Client: The target is a DUF3223 domain-containing protein from Serratia, possibly just one domain of it: MPYVINGTTYRTKADVTKQCQHILYSTAIGNPVMDDDYDFLISVFKNHDGWDDKIANGLNGITTGVAPEGTICFYLKTDAGLMDISFPHSIRCMKK

The starting minibinder is: GLSEKEADRIFRAILKAAHKAARERYDVTAEGFRREVEAIARDQLDDEDFERFMARFRERFEQ

This is the structural model for those sequences.
């Protein structure tokens, strides 16, 4: 089956997307993402082709916030500030 | 007079700088972003352009 994340099987990239969206909209803006949801998102975000650059200044958590477009997105907490990261892009980078 | 194209470029540039500052301060809430936008706009624009800028910002980001 195509995608196994933290012991849960997702048949399609769309199913992974729906889980990311659920976490995003159930985490109050500015709040940290909770332990199990954090682990899930890290497993997704590690597929991002810029992951090493995104965490170059450390990785201390995940939070939510506004984007310049007015939408809500995830941010990585680093020692140099918040780093935006795209779950749609990360999912596109997932193989098999 | 700024041209319409130049005014759009300045608007986008200030939003980009404000968002970077909000991220550096670990505060990307709507209020945190607006605070940085206002600070940069007030620093960069005269009173008339500042008022127009903030009206445009509110129209787009604050209903």
């Amino acid at each position: 089956m195509p995608y196994v994340i933290n012991g849960t099987t997702y048949r399609t990239k769309a199913d992974v997307t729906k889980q990311c969206q659920h976490i995003l909209y159930s985490t109050a803006i500015g709040n940290p993402v909770m332990d199990d949801d954090y682990d899930f998102l890290i497993s997704v975000f590690k597929n991002h082709d810029g992951w090493d650059d995104k965490i170059a200044n450390g990785l201390n958590g995940i939070t939510t916030g506004v984007a310049p477009e007015g939408t809500i997105c995830f941010y990585l907490k680093t020692d140099a500030g918040l780093m935006d990261i795209s779950f749609p892009h990360s999912i596109r980078c997932m193989k098999k | 007079g700024l041209s319409e194209k130049e005014a759009d470029r300045i608007f986008r540039a200030i939003l980009k700088a404000a968002h970077k500052a909000a991220r550096e301060r670990y505060d990307v809430t709507a209020e945190g972003f607006r605070r940085e936008v206002e600070a940069i706009a007030r620093d960069q624009l005269d009173d008339e352009d500042f008022e127009r800028f903030m009206a445009r910002f509110r129209e787009r980001f604050e209903q």

Where do they meet?

Consultant: On the target's strands around V66, Y75 and L82, and its loops at I29, P68 to G70 and T78 to G81. The binder contributes H19 and R23 from helix 1, Y26, V28 and T29 from the following loop, F33 from helix 2 and F61 from helix 3. All structures and outcomes here are computed, with no laboratory measurement. Each variant is compared with the reference, the best design so far.

Client: Would E to P at position 24 with A to V at position 30 make predicted binding worse or better?

Consultant: Worse. Binder E24 only grazes target A80 and G81, and A30 grazes target V66. The variant has no reliable placement. Proline may disturb helix 1, but the two mutations aren't separated.

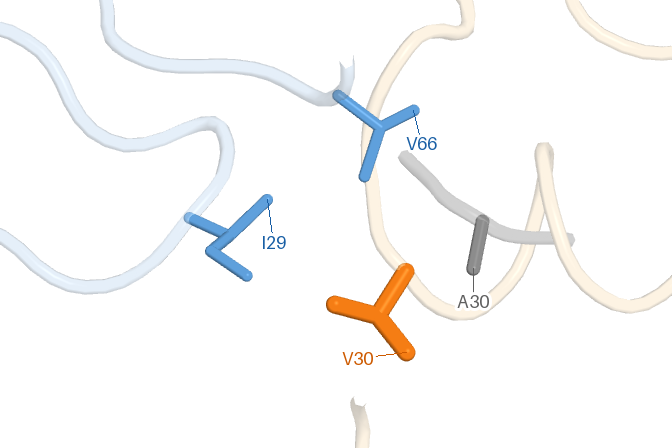
A to V at position 30 near target I29 and V66, with the old side chain gray, the new orange and target residues blue. Here and below, any dashes link polar atoms that lie close in one sampled model; the discussion ignores those that don't recur across predictions.

Client: Does Y to D at position 26 with F to Y at position 61 make the modelled binder stickier?

Consultant: No, less sticky, with no dependable pose. Binder Y26 hydrogen-bonds to the target backbone at T78, D79 and G81, while F61 rests against target P68 to G70. Aspartate probably lacks tyrosine's reach.

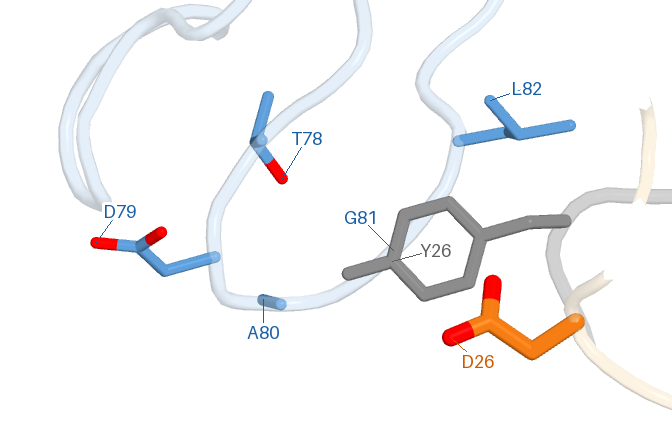
Y to D at position 26, with target T78 to L82.

Client: What would you anticipate from D to F at position 27 with F to Y at position 61?

Consultant: A decline in predicted binding, and an uncertain pose. Binder D27 only brushes target L82. Both mutations could matter: one puts a greasy ring in the loop, the other adds a hydroxyl by target P68.

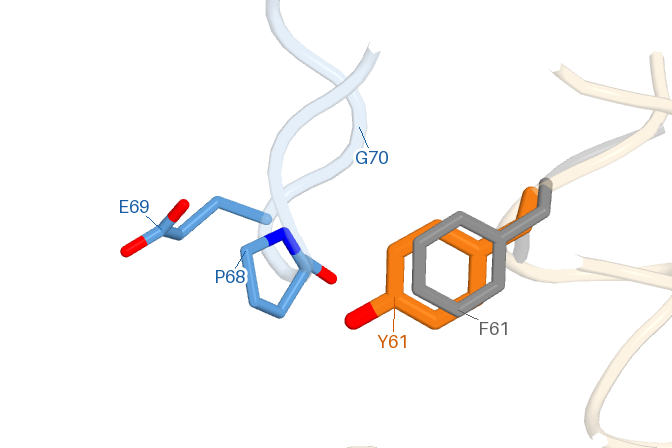
F to Y at position 61, overlaid on the earlier pose, with target P68, E69 and G70.

Client: How would you classify the effect of E to W at position 24 with F to W at position 61?

Consultant: Decreased predicted binding. Bulky rings replace a marginal contact near target G81 and an established one at P68 to G70. With no trustworthy pose, crowding is only a guess.

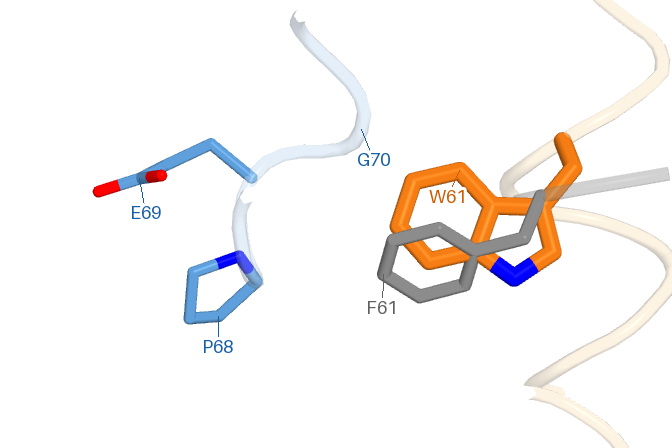
F to W at position 61, overlaid on the earlier pose, with target P68, E69 and G70.

Client: Would A to R at position 30 be expected to raise or lower binding?

Consultant: Raise it greatly, so this becomes the reference. Alanine scarcely reaches target V66, whereas arginine lies against both V66 and I29, although binder T29 loses its contact with I29. Arginine's long hydrocarbon stem plausibly covers these nonpolar residues while its charged tip stays solvated.

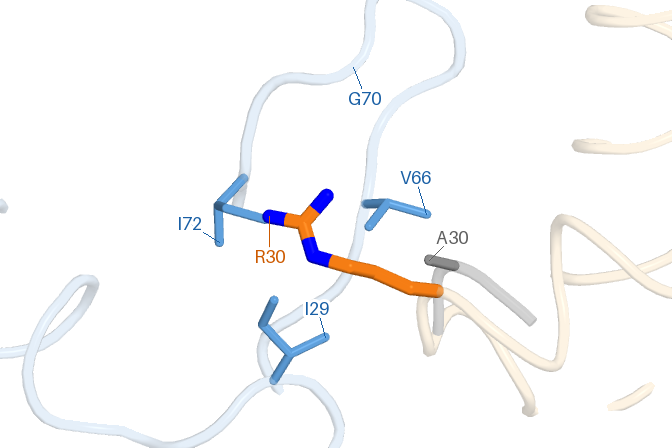
A to R at position 30, with target I29, V66, G70 and I72.

Client: How does E to L at position 24 with Y to Q at position 26 look?

Consultant: Very poor; predicted binding drops sharply and the pose is unresolved. Binder E24 contributes little contact, but Y26 now leans on target K77, G81 and L82 besides making its hydrogen bonds. Glutamine is polar too, yet may not replace that ring.

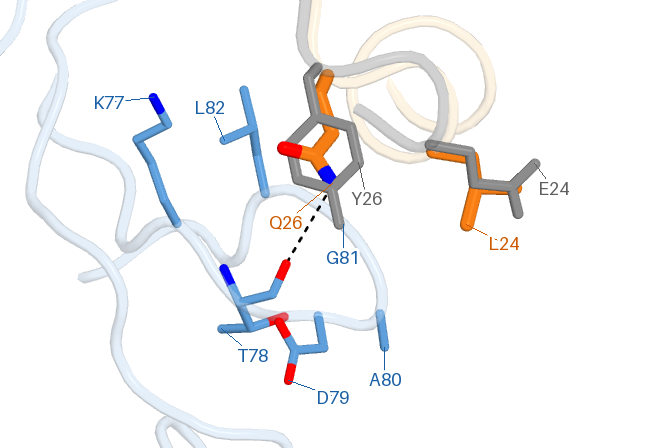
Y to Q at position 26 and E to L at position 24, with target K77 to L82.

Client: Would R to F at position 23 with E to A at position 24 be worse or better?

Consultant: Much worse in the prediction, with no credible placement. Binder R23 lies against target Y75 and L82 and forms a backbone hydrogen bond with L82. A rigid ring may fit there less well than a flexible chain, though the alanine could contribute.

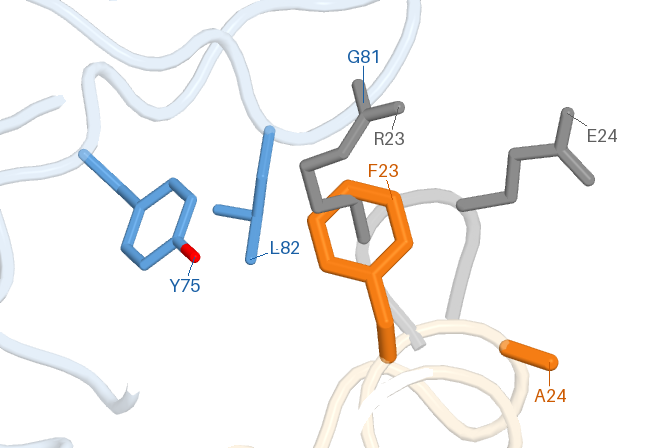
R to F at position 23 and E to A at position 24, with target Y75, G81 and L82.

Client: Is the binder stickier with H to Y at position 19 and Y to F at position 26?

Consultant: No, it is predicted to be far less sticky, with no settled pose. Binder H19 hydrogen-bonds to target Y75 and the V66 backbone, where tyrosine may be too large. Phenylalanine at 26 keeps the ring but lacks the hydrogen-bonding hydroxyl.

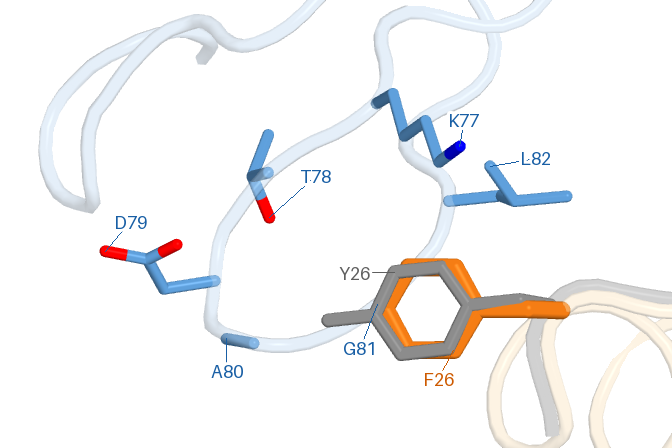
Y to F at position 26, with target K77 to L82.

Client: What do you anticipate for D to E at position 27?

Consultant: A steep decline in predicted binding, and the pose becomes unreliable. Binder D27 hardly meets target L82, so contacts don't explain this. Aspartate may support the loop's shape in a way the longer glutamate cannot.

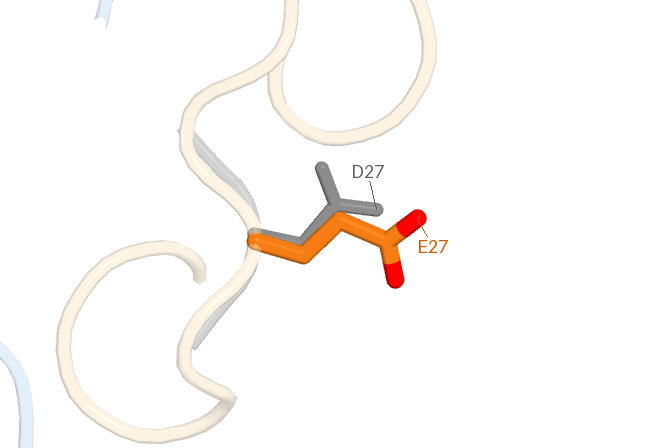
D to E at position 27, with no target residue close enough to draw.

Client: How do you classify R to M at position 23 with Y to L at position 26?

Consultant: Predicted binding is greatly decreased, without a convincing pose. Both original binder residues contact target L82. Their replacements could suit that nonpolar neighbour, but offer no comparable side-chain hydrogen bonding, which may be the problem.

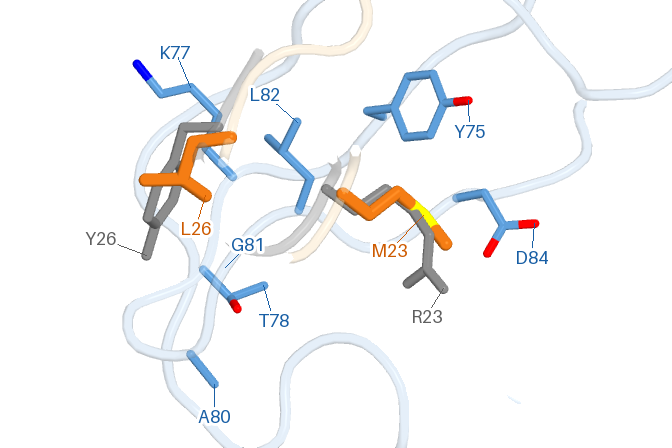
Y to L at position 26 and R to M at position 23, with target residues including Y75, G81, L82 and D84.

Client: Should V to I at position 28 with F to W at position 61 raise or lower binding?

Consultant: Lower it, the prediction says. Isoleucine keeps valine's contacts with target G65, Y75 and L82 and its backbone hydrogen bond to V66, and adds packing against V66. Tryptophan gains target V66 and A67 but loses E69. Binder R23 also gains a hydrogen bond to the target L82 backbone. More contact evidently needn't mean a better fit.

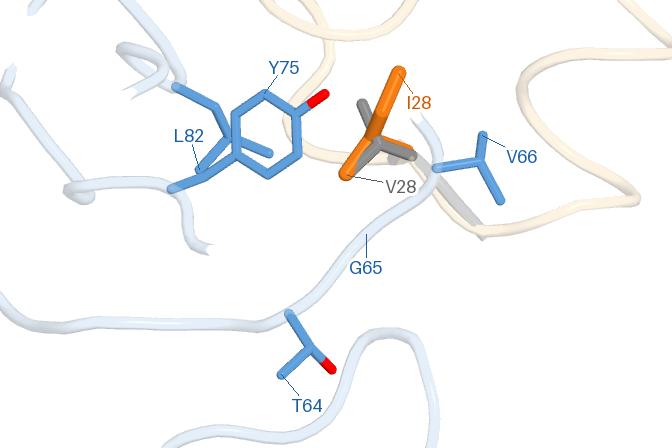
V to I at position 28, with target T64, G65, V66, Y75 and L82.

Client: How does Y to G at position 26 with V to L at position 28 look?

Consultant: Very poor for predicted binding, with the placement in doubt. Glycine removes the side chain that holds the target's T78 to G81 loop, and leucine may fit differently against target G65 and Y75.

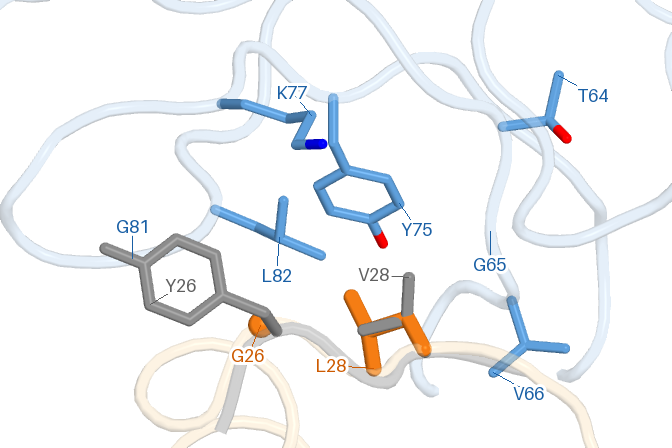
V to L at position 28 and Y to G at position 26, with target residues including V66, Y75, G81 and L82.

Client: Would H to Q at position 19 with D to S at position 46 be worse or better?

Consultant: Better in the prediction, and both carry forward. Glutamine keeps the hydrogen bond to target Y75 and the P68 contact, but gives up histidine's V66 bond and packing against A67 and Y75. Binder L15 and K16 now reach P68, and R23 gains a hydrogen bond to the target L82 backbone. Helix 1 may settle better, but loop position 46, which makes no steady contact, could share the credit.

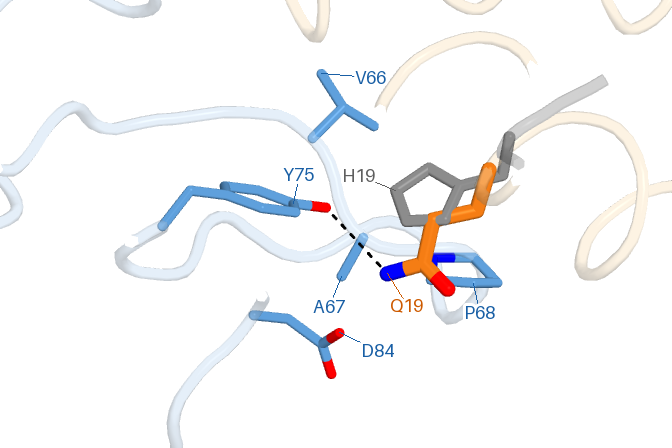
H to Q at position 19, with target V66, A67, P68, Y75 and D84.

Client: Does K to E at position 16 with R to L at position 23 make it stickier?

Consultant: No, much less sticky as modelled, with no secure pose. In this reference, binder R23 forms a salt bridge with target D84, which leucine cannot. The other mutation reverses a charge beside target P68, so either may hurt.

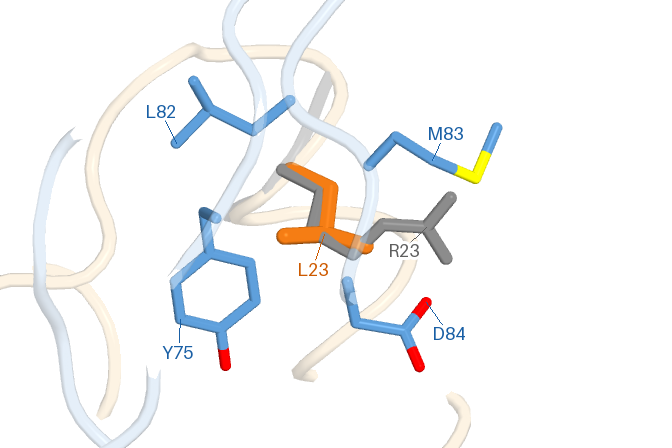
R to L at position 23, with target Y75, L82, M83 and D84.

Client: What would you expect from Q to H at position 19 with Y to G at position 26?

Consultant: A large predicted decline, with no clear placement. Histidine has already worked beside target Y75 in earlier references, so suspicion falls mainly on losing binder Y26 and its hydrogen bonds to the target loop.

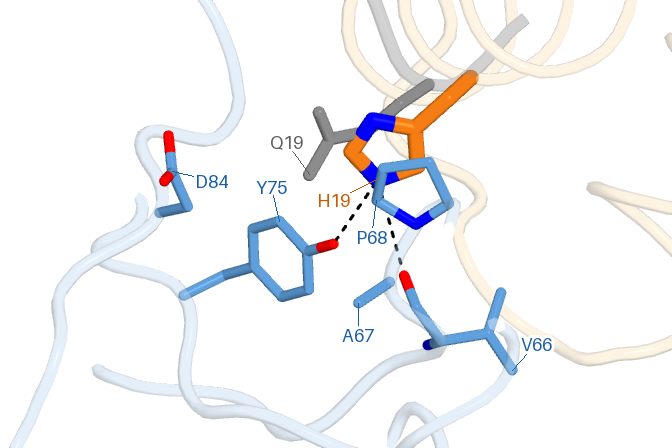
Q to H at position 19, with target V66, A67, P68, Y75 and D84.

Client: How would you classify R to K at position 30 with F to L at position 61?

Consultant: Decreased predicted binding. Lysine keeps arginine's contacts with target I29 and V66. But where F61 covers target V66, P68 and G70, leucine just skims V66, and binder K16 loses P68 too. The missing ring seems the likelier cause.

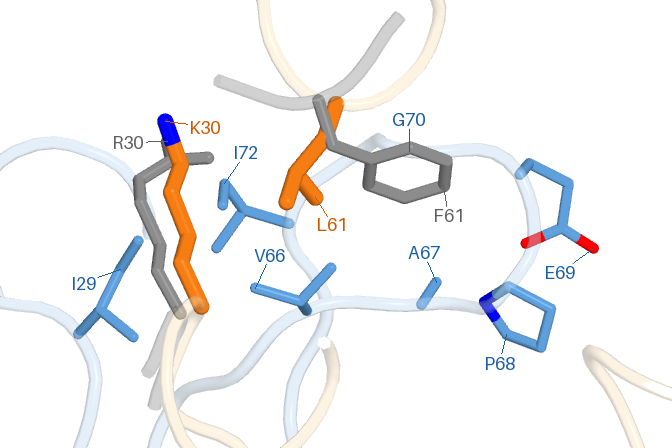
F to L at position 61 and R to K at position 30, with target residues including I29, V66, P68 and G70.

Client: Would E to K at position 24 with F to Y at position 57 raise or lower binding?

Consultant: Raise it, by the prediction, making this the reference. Neither position, in helices 1 and 3 respectively, contacts the target steadily before or after. Binder T29 regains target I29, but the benefit looks indirect and can't be assigned to either mutation.

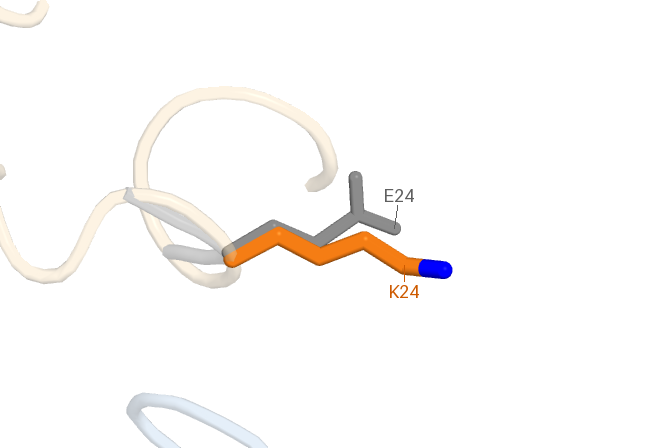
E to K at position 24, with no target residue close enough to draw.

Client: How does Q to E at position 19 look?

Consultant: Poor; predicted binding falls. Glutamate keeps the target P68 contact and Y75 hydrogen bond, and even nestles against Y75. However, it brings a negative charge near target D84, a likely repulsion, and binder T29 loses target I29.

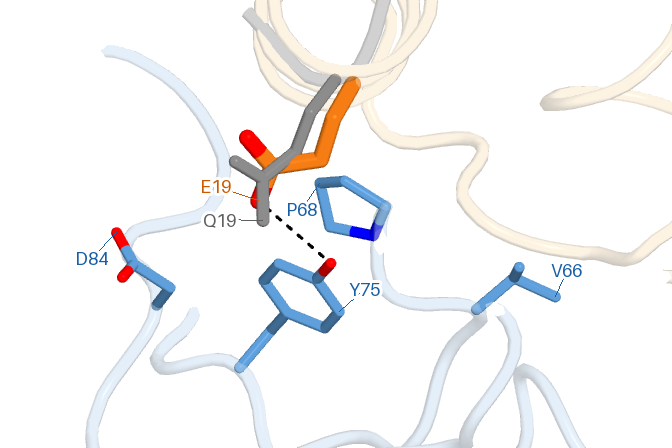
Q to E at position 19, with target V66, P68, Y75 and D84.

Client: Would R to P at position 30 be worse or better?

Consultant: Far worse for predicted binding. Proline makes no lasting contact in place of arginine's with target I29 and V66. The pose shifts, and binder L15 and T29 lose target P68 and I29 respectively. Proline probably lacks the reach and may also distort helix 2.

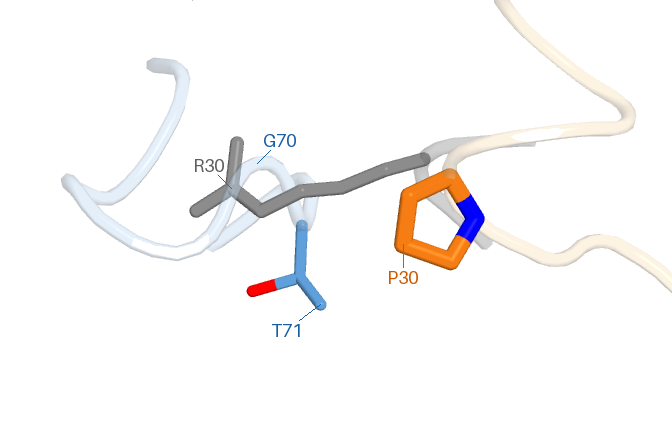
R to P at position 30, with the old binder overlaid on the new pose and target G70 and T71 shown.

Client: Which design is best overall?

Consultant: The one combining H to Q at position 19, E to K at position 24, A to R at position 30, D to S at position 46 and F to Y at position 57. Its predicted binding is far better than the start's, and its interface is confidently modelled.

Its sequence is: GLSEKEADRIFRAILKAAQKAARKRYDVTREGFRREVEAIARDQLSDEDFERFMARYRERFEQ

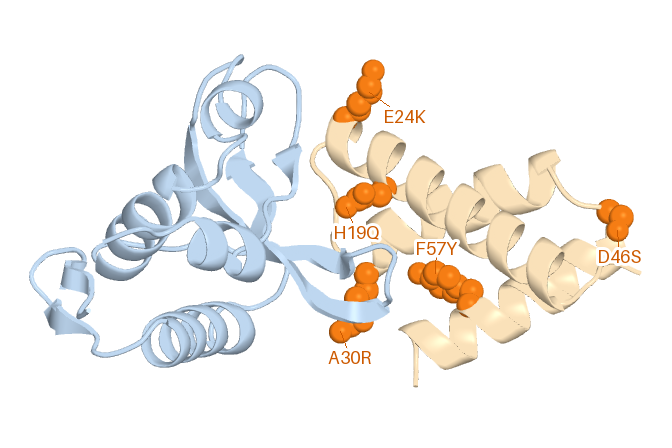
The whole final complex, target pale blue and binder pale orange, with side chains that differ from the start as orange spheres.

Client: So what does this target want from a binder?

Consultant: The predictions favor a long side chain at binder position 30, with arginine covering target I29 and V66. They favor a neutral hydrogen-bonding residue at 19 for target Y75, and arginine at 23 for Y75, L82 and D84. Tyrosine at 26 holds the target's T78 to G81 loop, compact valine at 28 sits along the strands, and phenylalanine at 61 covers V66, P68 and G70. Support for keeping 23, 26, 28 and 61 comes only from paired mutations. Binder L15, T29 and F33 complete the interface.

The predictions argue against negative charge at 19, proline at 30, lengthening D27 and replacing Y26, and bulkier side chains at 28 and 61 show no benefit.